Designing an antibody against the restriction enzyme NspV

NspV is a type II restriction enzyme, a DNA-cutting protein from the cyanobacterium Nostoc. The site considered here is mostly helical, with adjoining loops and a short stretch of strand, and it mixes hydrophobic side chains with polar and charged ones.

The target sequence is: TILTIEALRTEAAIFSAAESIHPEPLLYGVTDGKAVGTYIEQKFRLYLKEHYEFVQGNSASGIDFPGLLVDVKVTSIRQPQSSCPFKSARQKIFGLGYSLLIFVYDKIDNSTNRTATLNILHTIYVSAERTADFQMTRGIRNILANEGNKDDLIAFMSDRNLPVDEIEAGNVADEILRNPPMQGFLTISNALQWRLQYGRVIERAGQEDGILTVYRNNP

The binder is an antibody Fv, which starts as: VH: QVQLVESGGGVVQPGRSLRLSCTASGFTFSDYAMHWVRQAPAKGLEWVAVIWYDGSNKYYADSVKGRFTFSRDNSQDTLYLQLNSLRPEDTAVYYCARHPLYSGSKYGAFDIWGQGTMVTVSS VL: AIRMTQSPSSFSASTGDRVTITCRASQDISSYVAWYQQKSGKAPKFLIYAASTLQSGVPSRFSGSGSGTDFTLTINSLQSEDFATYYCQQYYSTPWTFGQGTRVEIT

Computed backbone of the complex, before any changes:
């Protein structure tokens, strides 16, 4: 069966429920969040491969499902964030260029039993246009609502230290005026890589177009 | 067809070393965690070690910790078990076994086994 | 480590008999138990996982039951190819542990 985004979301919910209740002895004593994330991503891909056909991502492609333009993120409820490669400053304004499927877990080790439980508390689908930075898009949308011009947009981007040169800033401002961005719901910090923070999408899942609750475990 | 084939067993004196290999075929090797399980003559099964699908984490039974080293080469679809400081109680048939990471209910059971390779440690 | 205690250690049976093998875990392991069949000189064969789910290709005369600490493998009508040693195994936690085995012999 060819994997679709609708099937991906349905299967992610089923996978999340199954992962929330069984022991994970291979995760016992693993404190590296990147290792936990990679482990769950691998399990989810293997789960899908039993019944679906899809193009698989790798570290070179940068996303897990390039044929669907979806990337999987696995993060702890205690600090729900992750990294992704910087491709363009435009991503803070117009979105990452792909959708996110986010698994939010709470990992509990049991030292007596030498096992772990990986409780998936939330699974959230964020459509590509909602993956932009909240503060950046809110500020830009306010400027546009108050009939601001290209210079106002350039000044705002400079004030927020958007990593663009003068020529690129002008091009982005022109693009904003032609195609105003939607409100983004991530927090994206400037660094060597983008740091994505998911607190807002966890809070707003199911309440905003393009931010869908795929699974929720209400303990 | 899915297959695991062990090799490298033999007869050695106590204190010596051996290196066991297990070659996989018929499935995507890098999708699975792998184990070694041993069985002394006329005895039961004893778990020895596990290695993650990418080789990044390994766990050992207390009876072999510090003496045995588990590794994998996913480009060659091969597992290696280095057996150092061998003792007479390490005498056993050594099996490699596959650990599916998918399917929560089957997760952790050993669904495919090799035929085993015999290690004899005696004077 | 979780101890898995099988009983009996061995017994004799005839074809057609109903055979029951028990396995007790030293703590609650939910249903994370597998059963294996091993014939002399051969590798173990995977029979049952999740305490009661038969692996594909396993004859329906095999069944498993139990949850928590007490588990049972049943062969409802023993066939000549079923004379073997049977092992339970917990996969709830590290280290992975097996029962000591139960040898089913011809009367």

Heavy-chain residues carry the prefix H:, light-chain residues carry L:, and target residues have no prefix. Numbering runs sequentially along each chain. All structures and binding outcomes here are computed predictions, not laboratory measurements. Each trial makes substitutions in the best design so far, called the parent.

In the first trial, putting phenylalanine in place of H:Tyr102 and tyrosine in place of L:Trp96 should make predicted binding weaker. H:Phe102 lies against Leu46 and Glu50 just as the tyrosine does. L:Trp96 covers both Pro25 and Leu26, but the smaller, more polar tyrosine reaches only Pro25, and nearby L:Thr94 loses its contact with that proline. The light-chain change looks the likelier cause, though the two are not tested separately.

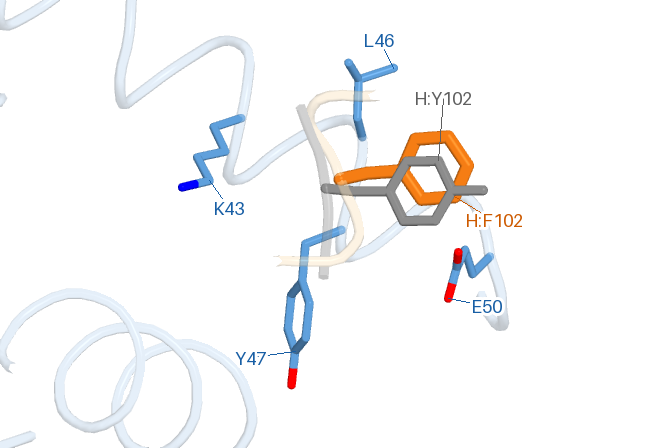
Phenylalanine in place of H:Tyr102 near Leu46 and Glu50, with the old side chain gray, the new one orange and target residues blue. Dashes in these pictures mark polar contacts in a single prediction; the text goes by what most predictions agree on, which may be fewer bonds.

The variant with phenylalanine in place of H:Trp52 and tyrosine in place of L:Trp96 is expected to bind far less tightly than the parent. In the parent, H:Trp52 hydrogen-bonds to the Leu26 backbone and spreads across Leu26, Leu27, Val30 and Tyr39. The variant cannot be placed reliably on the target, so its contacts are unknown. Shrinking both tryptophans around Leu26 plausibly removes too much hydrophobic surface at once.

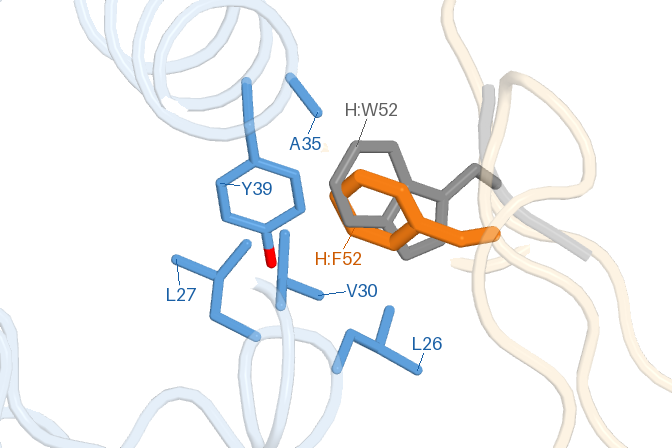
Phenylalanine in place of H:Trp52, with Leu26, Leu27, Val30, Ala35 and Tyr39.

Phenylalanine in place of H:Ala33, isoleucine in place of H:Asn57 and arginine in place of L:Ser30 are together predicted to enhance affinity slightly. Where alanine only grazes Leu26, the phenyl ring rests on Leu26 and Tyr39. The other positions go from no lasting contact to H:Ile57 meeting Val30 and L:Arg30 hydrogen-bonding to the Ile21 backbone. H:Leu101 also gains Gln42 and Lys43, but H:Trp52 gives up Leu26 and Val30, which may be why the gain is small. This design becomes the parent.

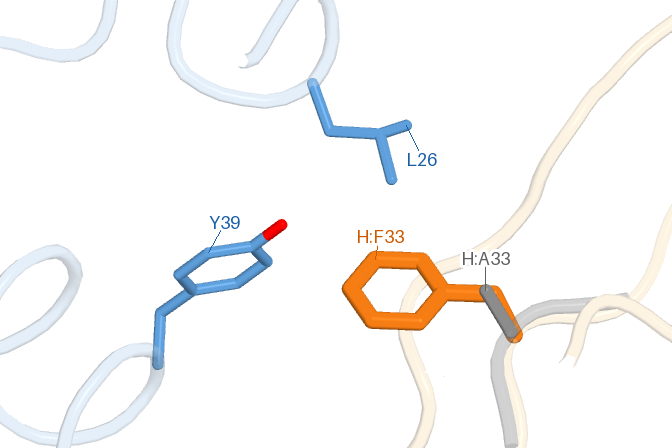
Phenylalanine in place of H:Ala33, with Leu26 and Tyr39.

Introducing phenylalanine in place of H:Ser30 and lysine in place of H:Ser103 should leave modelled binding about the same. H:Phe30 turns a glancing contact with Gln42 into a fuller one. H:Lys103, despite its complementary charge, merely brushes Glu50, to which the serine hydrogen-bonds. H:Asp31 also loses its hydrogen bond to Gln42 and its salt bridge with Lys49. Gains and losses seem to cancel, and neither substitution is kept.

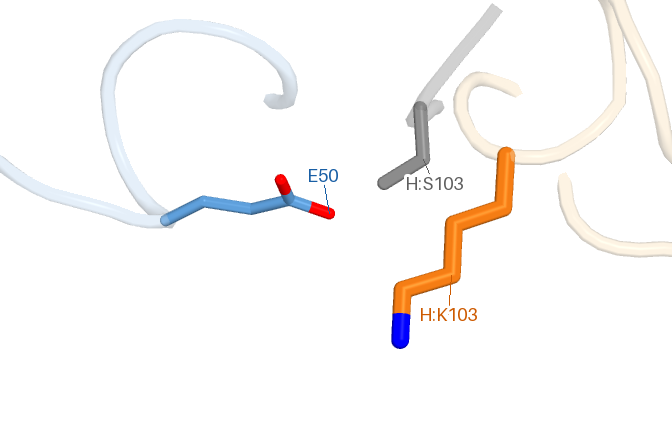
Lysine in place of H:Ser103, with Glu50.

A variant with asparagine back in place of H:Ile57, serine back in place of L:Arg30 and tyrosine in place of L:Trp96 may well bind slightly less tightly than the parent, by prediction. The reversions give up the contacts with Val30 and the Ile21 backbone. L:Tyr96 sits on Pro25, whereas this parent's tryptophan sits on Leu26, and H:His99 leaves that leucine too. Any of these losses could contribute.

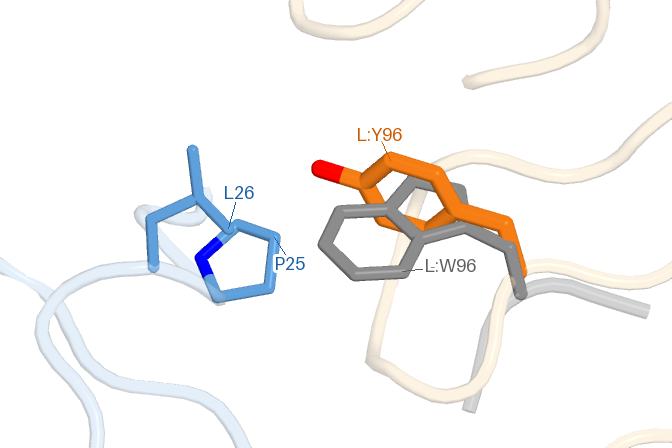
Tyrosine in place of L:Trp96, with Pro25 and Leu26.

Arginine in place of H:His99, methionine in place of H:Ser103 and phenylalanine in place of L:Trp96 are predicted to reduce affinity slightly. H:Arg99 trades contact with Leu26 for a salt bridge with Glu24, and the ring at L:96 shifts from Leu26 to Pro25. H:Met103 loses the serine's hydrogen bond to Glu50 and finds no stable partner. Although H:Trp52 returns to Leu26, that and the new charge pair apparently fall short of repaying the losses. The parent stays.

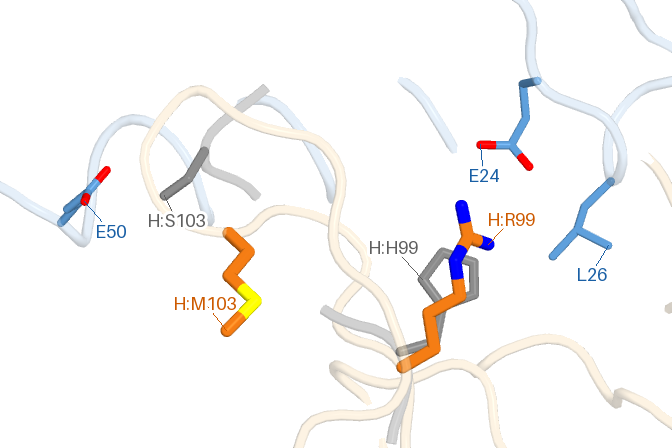
Methionine in place of H:Ser103 and arginine in place of H:His99, with Glu24, Leu26 and Glu50.

Putting alanine in place of H:Phe33, serine in place of L:Arg30 and tyrosine in place of L:Trp96 should make computed binding weaker. Alanine cannot fill the ring's space against Leu26 and Tyr39, and H:Leu101 loses Gln42 and Lys43. The Ile21 hydrogen bond goes, and L:Tyr96 again touches Pro25 without Leu26. The fifth trial has the same light-chain substitutions and suffers less, which suggests that H:Phe33 is worth more than H:Ile57.

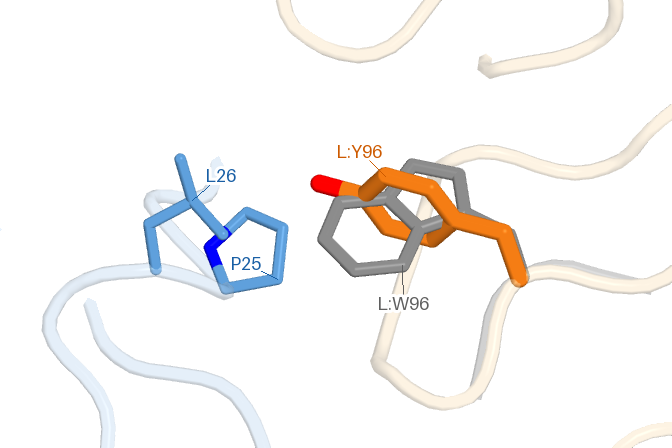
Tyrosine in place of L:Trp96, shown beside Pro25 and Leu26.

The variant with tryptophan in place of L:Tyr91 and phenylalanine in place of L:Trp96 is expected to bind more tightly than the parent. L:Phe96 now spans Pro25 and Leu26, where the tryptophan meets only the leucine, and H:Trp52 regains its hydrogen bond to the Leu26 backbone. A wholly nonpolar ring is a natural match for these side chains. L:Trp91, like the tyrosine before it, only skims Pro25, so any help from it is probably indirect. Both substitutions are carried forward.

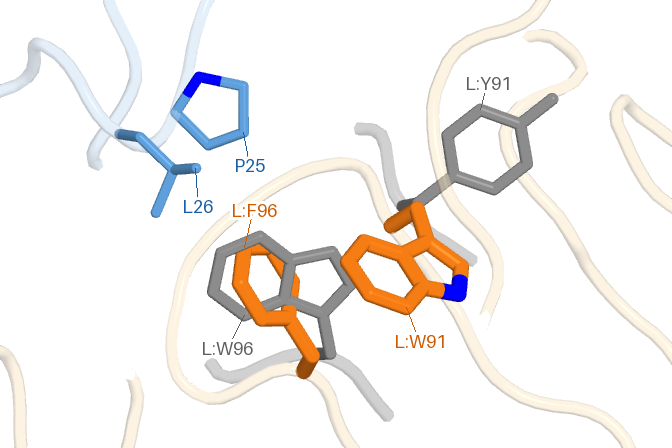
Phenylalanine in place of L:Trp96 and tryptophan in place of L:Tyr91, with Pro25 and Leu26.

Proline in place of H:Ser105 and tyrosine in place of L:Ala50 are predicted to roughly preserve affinity. Neither original residue has a lasting target contact. The proline reaches His22, while the tyrosine still finds nothing. H:Tyr107 gains contacts with His22 and Pro23, but the hydrogen bonds from H:Trp52 to Leu26 and from L:Gln27 to Asn113 disappear. The exchange looks even, and the parent is unchanged.

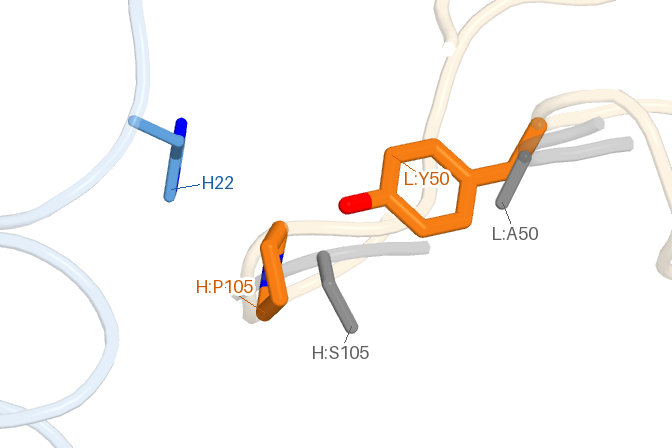
Proline in place of H:Ser105 and tyrosine in place of L:Ala50, with His22.

Adding arginine in place of H:Tyr102, methionine in place of H:Ser103 and proline in place of H:Ser105 should make predicted binding tighter. In this parent H:Ser103 has no steady partner, whereas the long, flexible methionine settles against Phe15, Lys43 and Tyr47. Position H:102 makes only marginal contact before and after, and H:105 makes none that lasts. Methionine finds no such seat in the sixth trial, so it may depend on its surroundings, perhaps on proline stiffening the loop. All three pass into the new parent.

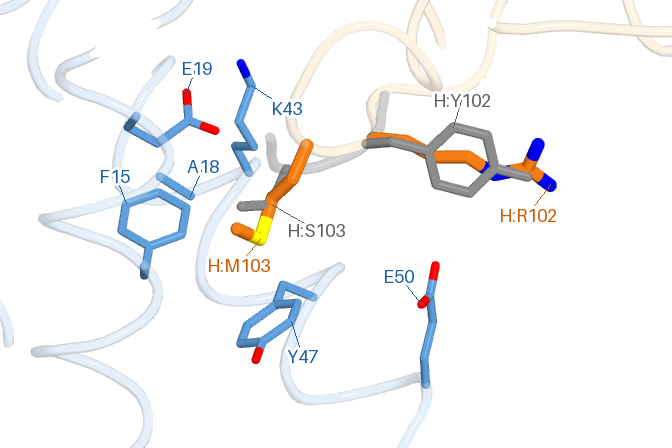
Methionine in place of H:Ser103 and arginine in place of H:Tyr102, with Phe15, Lys43, Tyr47 and Glu50.

Taken alone, valine in place of L:Phe96 is expected to give a design that binds less tightly than the parent. Valine is hydrophobic but short, and it holds neither Pro25 nor Leu26. H:Val50 loses Leu26 as well. Because this substitution is isolated, it is good evidence that the position needs the reach of a ring as well as nonpolar character. The phenylalanine stays.

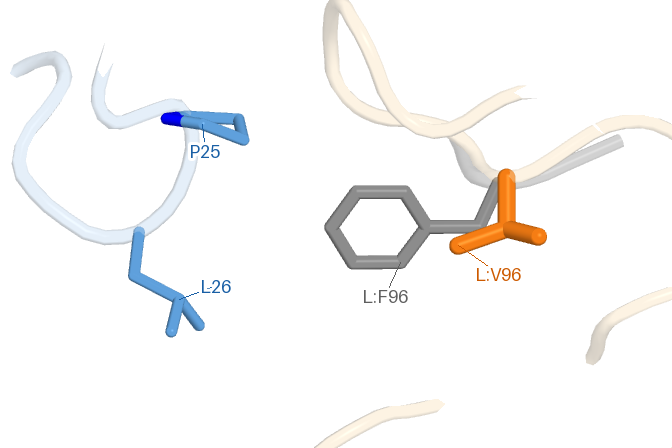
Valine in place of L:Phe96, with Pro25 and Leu26.

Leucine in place of H:Pro105, together with tyrosine back in place of L:Trp91, is predicted to reduce affinity. Unlike the proline, leucine touches His22, and H:Arg102 gains a salt bridge with Glu50. However, H:Met103 loses Lys43, H:Tyr107 loses Pro25 and L:Phe96 loses Leu26. Either ring at L:91 hardly meets Pro25, so the parent's residues may matter mainly by positioning their neighbours.

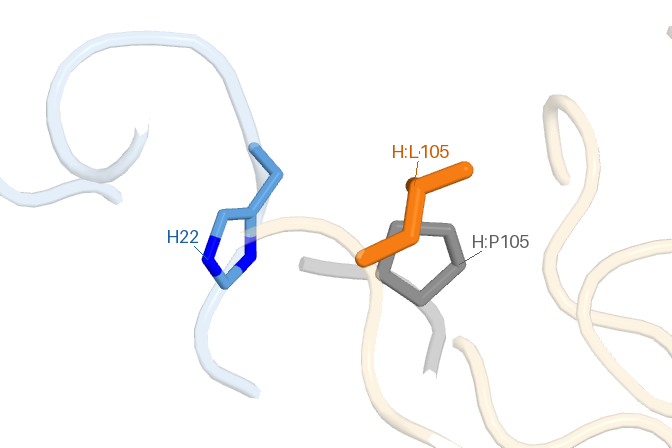
Leucine in place of H:Pro105, with His22.

Putting tryptophan in place of H:Pro105, again with tyrosine in place of L:Trp91, should make modelled binding slightly weaker. H:Trp105 also picks up His22, L:Tyr91 remains at the edge of Pro25, and H:Met103 and H:Tyr107 suffer the same losses. This time L:Phe96 keeps Leu26, which may explain the milder drop. Since both trials include the L:91 reversion, neither isolates the value of the proline.

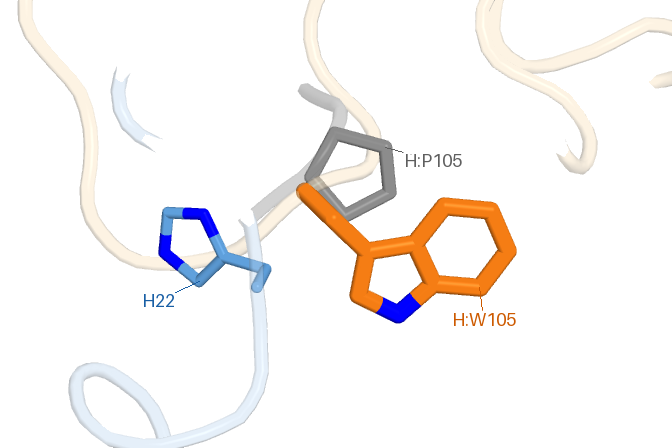
Tryptophan in place of H:Pro105, with His22.

On its own, tryptophan in place of H:Tyr59 gives a variant predicted to bind about as tightly as the parent. The tyrosine has no persistent contact here, and the larger ring reaches Tyr28. Meanwhile H:Val50 loses Leu26, H:Met103 loses Lys43, and H:Tyr53 rearranges its contacts with Thr38 and Tyr39. The added surface seems to be offset elsewhere, and the substitution is not kept.

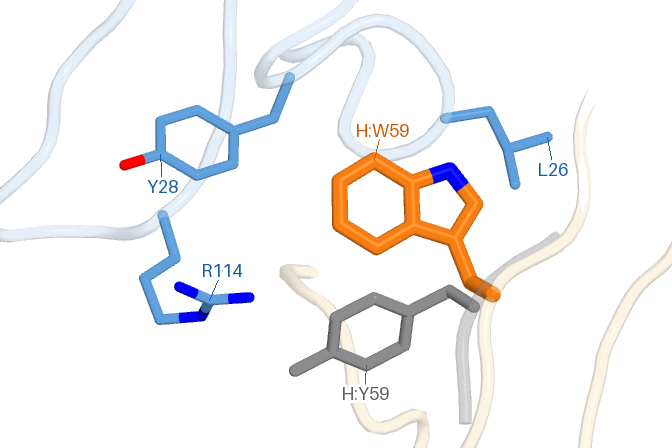
Tryptophan in place of H:Tyr59, with Leu26, Tyr28 and Arg114.

The best design overall comes from the tenth trial and is predicted to bind far more tightly than the starting antibody, with a confidently modelled interface. It carries H:Phe33, H:Ile57, H:Arg102, H:Met103, H:Pro105, L:Arg30, L:Trp91 and L:Phe96.

Its sequence is: VH: QVQLVESGGGVVQPGRSLRLSCTASGFTFSDYFMHWVRQAPAKGLEWVAVIWYDGSIKYYADSVKGRFTFSRDNSQDTLYLQLNSLRPEDTAVYYCARHPLRMGPKYGAFDIWGQGTMVTVSS VL: AIRMTQSPSSFSASTGDRVTITCRASQDIRSYVAWYQQKSGKAPKFLIYAASTLQSGVPSRFSGSGSGTDFTLTINSLQSEDFATYYCQQWYSTPFTFGQGTRVEIT

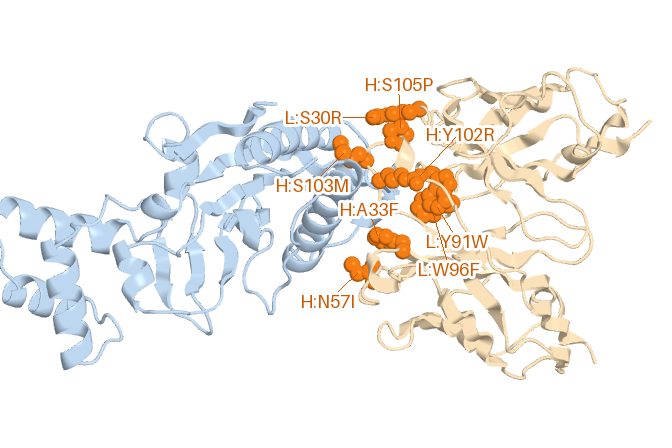
The whole final complex, with the target pale blue, the binder pale orange and side chains that differ from the start as orange spheres.

The predictions favor a binder that surrounds Pro25, Leu26 and Tyr39 with large hydrophobic side chains: aromatic rings at H:33, H:52 and L:96, flanked by H:Val50, H:Ile57 and H:Leu101. At L:96 they favor phenylalanine paired with L:Trp91. They also favor methionine at H:103 reaching Phe15 and Tyr47, in the company of H:Arg102 and H:Pro105. Around these patches, polar groups supply hydrogen bonds, from H:Asp31 to Gln42, from L:Tyr32 to His22, and from H:Tyr53, L:Arg30 and L:Ser93 to the target's backbone.

The predictions argue against valine at L:96, and every combination containing tyrosine there fares worse, especially the one that also shrinks H:Trp52. Extra contact with His22 or Tyr28, or a new salt bridge to Glu24 or Glu50, brings no net predicted gain in the variants that pay for it with contacts around Pro25 and Leu26.